The target is an OmpA-like domain-containing protein from Candidatus Mesenet.

Target sequence: MKNMSPMPHNNQKLWKIYFSCDKSEITDENKSRLLDIVEFLQINPDRVIKIIGHTDQCCVSNGRNKKKYNFILGKRRADAIKEYIINCNQSLKYRIYTESKGESEPEIIGTGEKAWSKNRRVVVVVS

Starting binder sequence: MSSSSSSAELRRELRRLFDRLDELERAIVEYTIRGDIPEDIAERLFRALEAAAFLAVMLSARQ

Every structure and binding effect described here is predicted by computation, not measured.

The E25D+E39I+E43L+M58G variant, set against the starting sequence, is a weaker predicted binder. Originally, E25 forms a salt bridge with target K75, E39 and E43 lie by target K68 and K67, and M58 rests on target V48. The variant cannot be placed reliably, but removing acids beside lysines is a plausible cost.

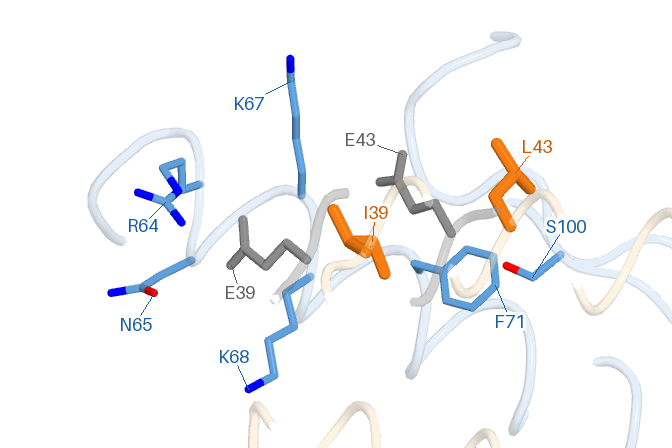
E39I and E43L near target K67, K68 and F71, with old side chains gray, new ones orange and target residues blue. Each close-up shows one of several predicted models, with close polar atoms joined by dashes; a bond that most other predictions lack is treated as absent in the text.

The predicted outcome of E43I+L59A is a gain in binding. E43 only grazes target K67, and neither new side chain holds a lasting contact. The benefit may be indirect: binder E50 and A53 settle against target Y97, although V57 leaves target V48. This variant becomes the parent sequence, on which further swaps are made.

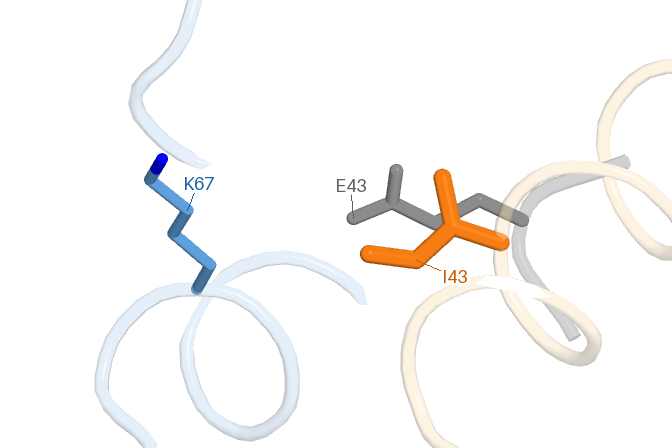
E43I beside target K67.

With V29Y+E39D+F54R in place, predicted binding rises sharply. V29 hardly reaches target I72, whereas the larger Y29 lies against target I72 and R76 and hydrogen-bonds to the latter. D39 trades a hydrogen bond to the backbone of target K68 for a salt bridge. R54 keeps target Y97 but loses F54's other contacts, and I43 now meets target F71. The credit cannot be divided, and all three swaps enter the parent sequence.

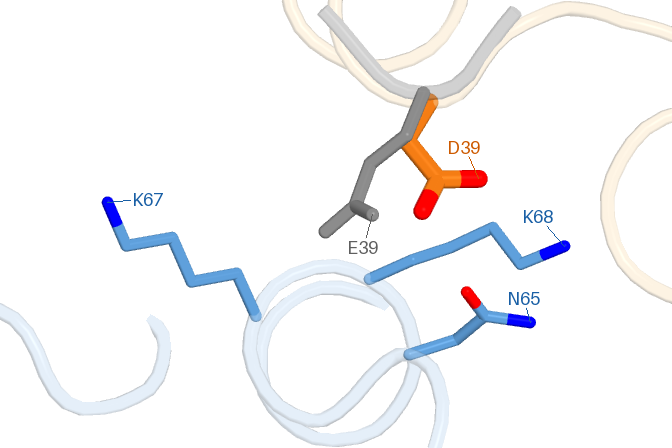
E39D near target N65, K67 and K68.

If E50D+A53E is made, binding is predicted to be much poorer. D50 keeps the salt bridge to target K75 and loses a hydrogen bond to the backbone of target S100, but also eases a close approach of like charges with target E99. Position 53 has no lasting target contact before or after. The contacts leave so large a loss unexplained.

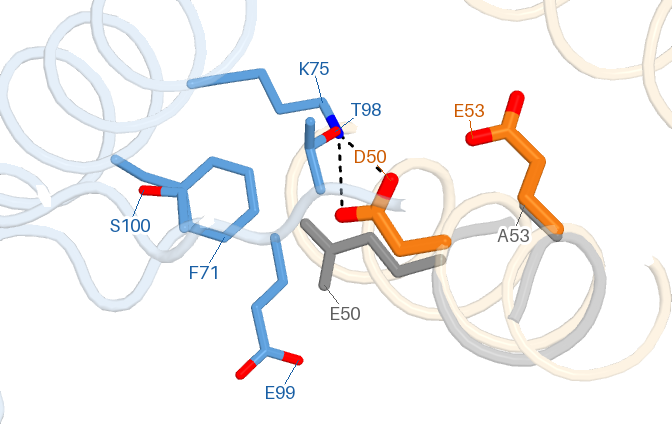
E50D and A53E near target K75, E99 and S100.

Were the binder to take on S4T+R15K+F18Q+I43M, the expected result would be a large loss of binding. In the parent sequence, S4 is off the interface, R15 leans on target Y94, F18 covers target K93 and Y94, and I43 meets target F71. No dependable complex emerges. Replacing the F18 ring with a polar amide is a likely, unproven cause.

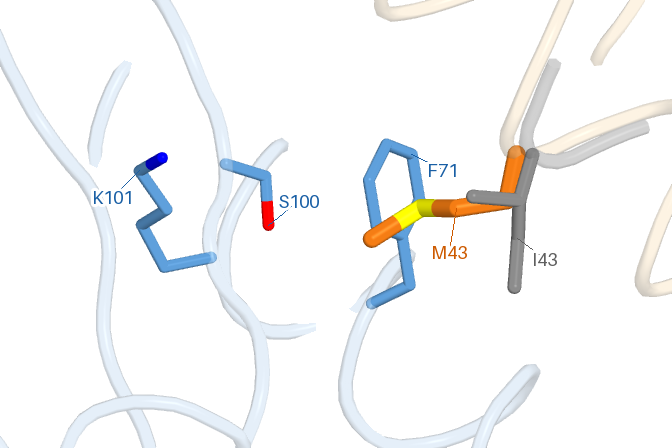
I43M near target F71, with the variant laid onto the earlier design's pose.

The R15Q+I33A+R47K+R54M variant is predicted to bind more weakly than the parent sequence. Q15 and M54 retain target Y94 and Y97, and K47 sits closer to target F71 than R47 does. A33 gives up a faint touch on target I72, while neighboring T32 loses both that residue and its backbone hydrogen bond with target K68. This end of the first helix may be loosening.

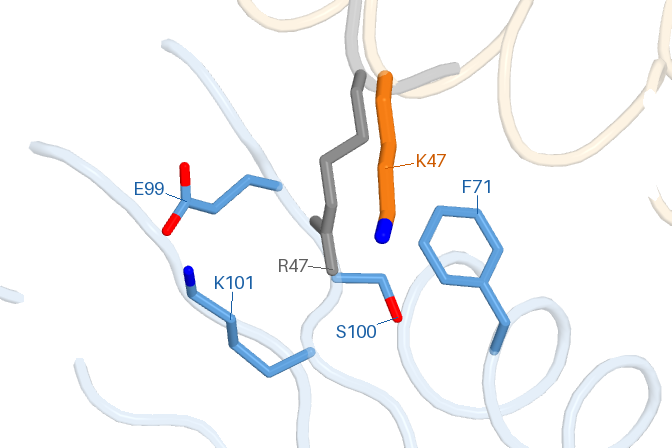
R47K near target F71, E99 and K101.

The computed outcome of I43M+A53E is a large loss of binding. M43 meets target F71 as I43 does, E53 reaches target Y97, and binder F46 slips off target I72. Both variants containing A53E fare badly, which suggests that a long acid fits poorly here, though the swap is never tested alone.

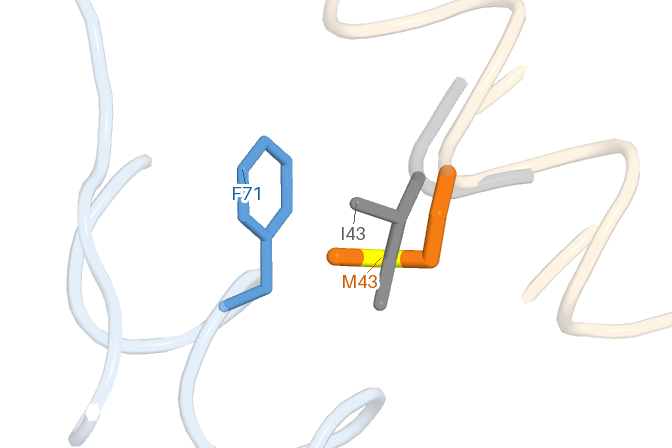
I43M against target F71.

With R15E+I33D+I43M+E50D in place, modelled binding rises. E15 still rests on target Y94, D33 turns a marginal hydrophobic contact into a salt bridge with target R76, and M43 spans target K68 and F71. D50 holds target K75 without crowding the acid of target E99. Binder Y29 shifts to hydrogen-bond with target D79 and the backbone of K75 and R76. Better charge pairing may explain the gain. This becomes the parent sequence, and its inclusion of I43M and E50D strengthens the suspicion of A53E.

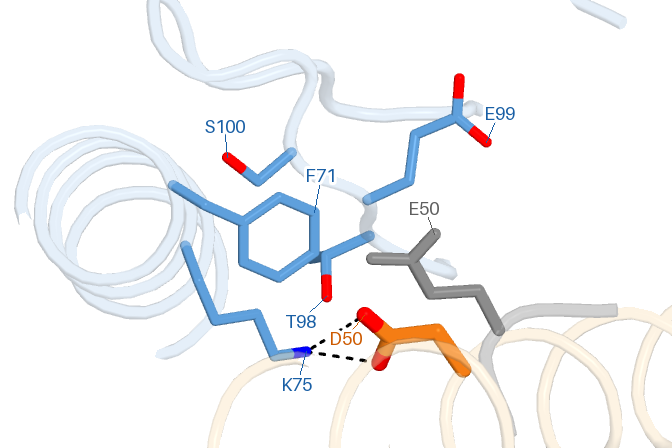
E50D near target K75 and E99.

If E15Q+D33E is made, predicted binding is comparable. Q15 keeps target Y94 and E33 keeps the salt bridge to target R76, though binder D39 loses its packing against target K68. Position 15 seems not to need a charge, and either acid appears to serve at 33. The parent sequence is unchanged.

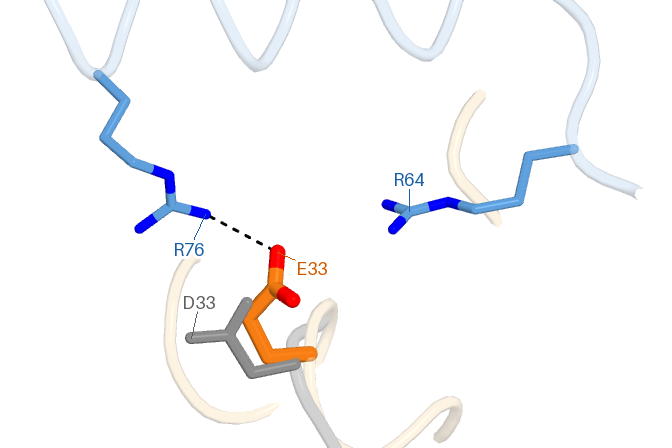
D33E near target R64 and R76.

Taking on E15M+D39W is expected to bring a large loss of binding. M15 preserves the contact with target Y94. W39 stays by target K68 and exchanges target I72 for F71, putting a bulky ring where an acid complemented the lysine. The disturbance seems to spread, as binder D22 loses its salt bridge to target K82 and Y29 its hydrogen bond to the target K75 backbone.

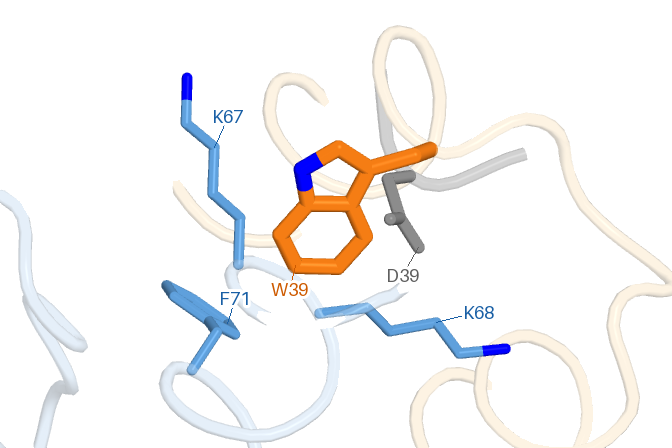
D39W near target K67, K68 and F71, with the old binder laid onto the new pose.

The M43F+D50G variant is a weaker predicted binder than the parent sequence. F43 covers target K68 and F71 as methionine does, though binder D40 no longer rests on that lysine. G50 has no side chain to pair with target K75, and glycine tends to destabilize helices, so it is the likelier cause.

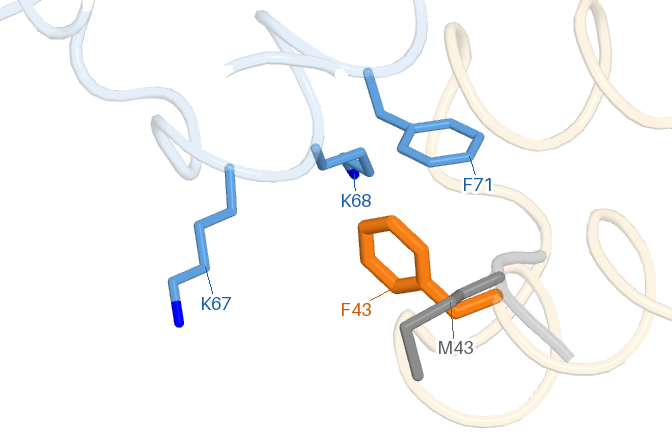
M43F near target K67, K68 and F71, with the old binder laid onto the new pose.

The predicted outcome of D33I+D50N is a steep drop in binding. I33 merely brushes target R76 and its surroundings, and neutral N50 moves from target K75 to E99. The salt bridges at both positions disappear, along with the hydrogen bonds from Y29 to the target backbone. This basic patch appears to want charged partners.

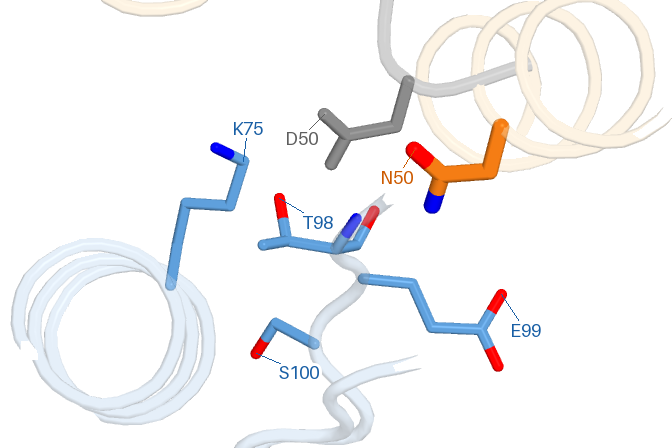
D50N near target K75 and E99.

With F46Q+R54E+V57L in place, computed binding falls steeply. Q46 touches target F71 instead of lying along target K75. E54 gains a salt bridge to target K50 and a hydrogen bond to target Y97, but brings its charge near target E99. L57 exchanges target V48 and R95 for I96. The new polar contacts apparently cannot offset the altered packing and the repulsion.

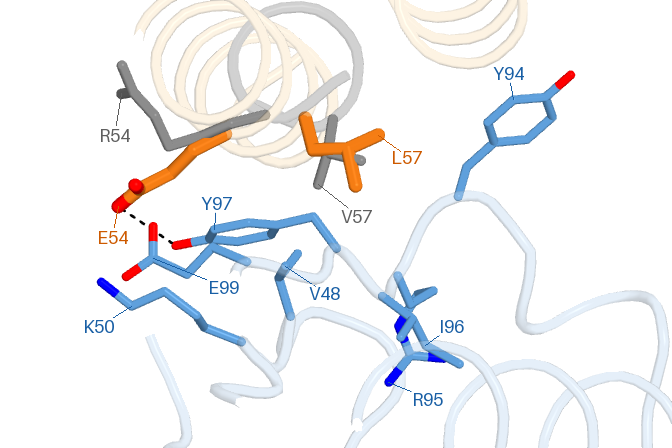
V57L and R54E near target V48, K50, Y94, Y97 and E99.

If D33F+D50E is made, binding is expected to be far poorer. F33 abandons the salt bridge with target R76 and only skims target Y69 and I72. E50 still pairs with target K75 and regains the target S100 backbone, but its extra length again crowds target E99. Y29 also loses its hydrogen bonds to the target backbone.

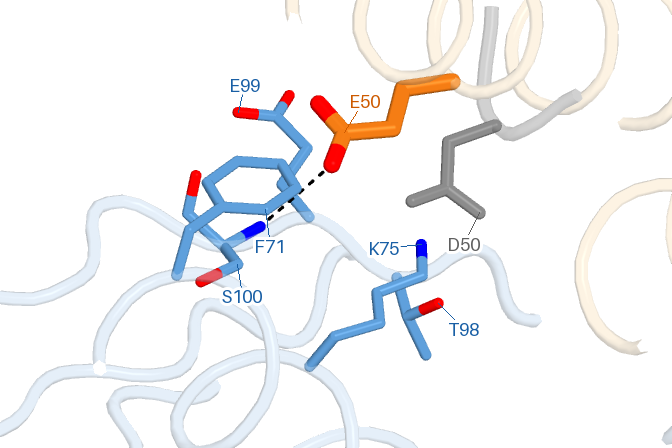
D50E near target K75, E99 and S100.

Were the binder to take on D19W+D33Y+M43E, the predicted result would be a large loss of binding. The swaps remove D19's salt bridge to target K93 and hydrogen bond to target Y94, D33's pairing with target R76, and M43's nonpolar cover for target F71. The variant has no trustworthy placement, and any of these changes could be responsible.

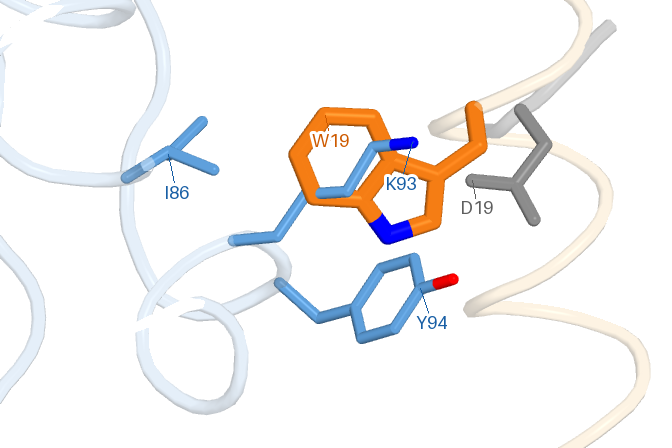
D19W near target I86, K93 and Y94, with the variant laid onto the earlier design's pose.

The E15H+E25S+D36E+D50E variant is modelled as a weaker binder than the parent sequence. H15 keeps target Y94, and loop position 36 stays off the interface. S25 scarcely reaches target K75, while E50 turns toward target E99 and S100. Neither position now forms a salt bridge with that lysine, which probably accounts for the decline.

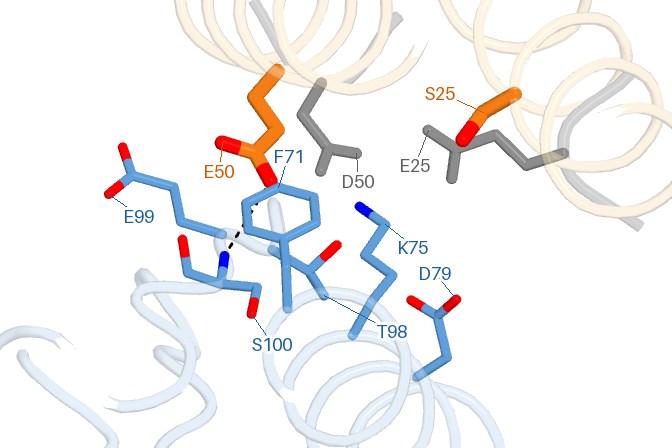
D50E and E25S near target K75, D79 and E99.

The expected outcome of R26L+D50E+S60K+R62M is a large loss of binding. Positions 26 and 62 make no lasting target contact in either form, and K60 adds one with target Y94. E50 again gives up target K75 and sits close to the like charge of target E99, a plausible contributor to the loss.

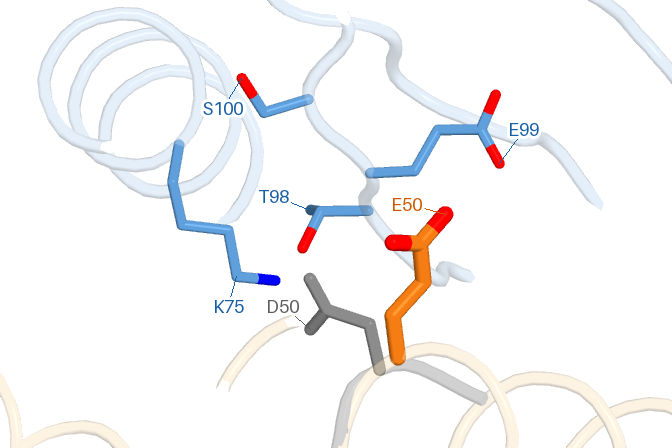
D50E near target K75, T98 and E99.

With D39N+A42L in place, predicted binding falls sharply. In the parent sequence, D39 lies against target K68 and I72, and small A42 just reaches that isoleucine. The variant yields no reliable complex. Losing the charge, or forcing leucine into a tight space, could explain this.

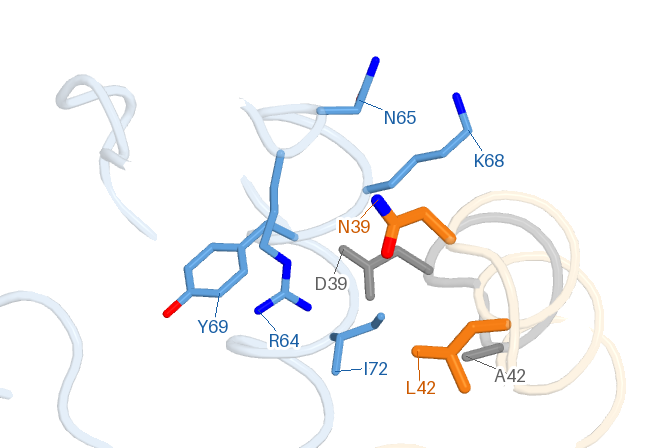
D39N and A42L near target K68, Y69 and I72, with the variant laid onto the earlier design's pose.

The best design overall carries R15E+V29Y+I33D+E39D+E43M+E50D+F54R+L59A relative to the start. It is predicted to bind far better, with a confidently modelled interface.

Final binder sequence: MSSSSSSAELRRELERLFDRLDELERAIYEYTDRGDIPDDIAMRLFRALDAAARLAVMASARQ

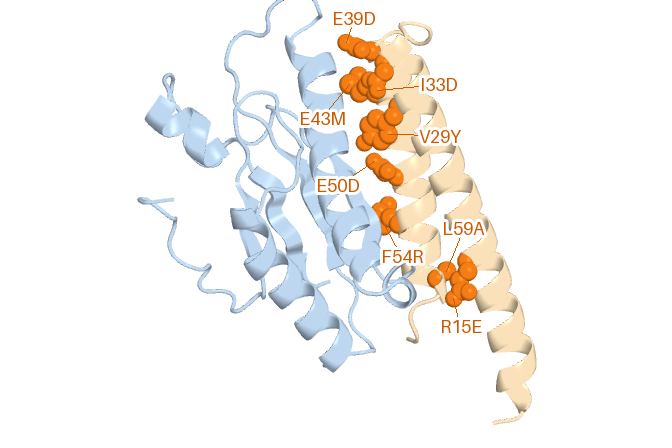
The whole final complex, with the target pale blue, the binder pale orange and side chains that differ from the start as orange spheres.

The predictions favor a binder that meets this target's basic residues with acids: D19 for target K93, D22 for K82, E25 and D50 for K75, an aspartate or glutamate at 33 for R76, and D39 and D40 beside K68. At binder position 50, aspartate seems preferable because it reaches the lysine without crowding target E99.

Between these charges, the favored design uses rings and nonpolar surfaces. Binder F18 covers target K93 and Y94, Y29 packs and hydrogen-bonds along target K75, R76 and D79, M43 and R47 meet target F71, and F46 lies along target K75. On the target's strand, binder R54 rests on Y97 and compact V57 fits among V48, Y94, R95 and Y97. Binder position 15 reaches target Y94 with many different side chains.

The predictions argue against neutralizing the acids at binder positions 19, 25, 33, 39 and 50, enlarging A42 or A53, making F18 or F46 polar, and placing glutamate at 54 near target E99. Each warning is an inference from swaps made in combination.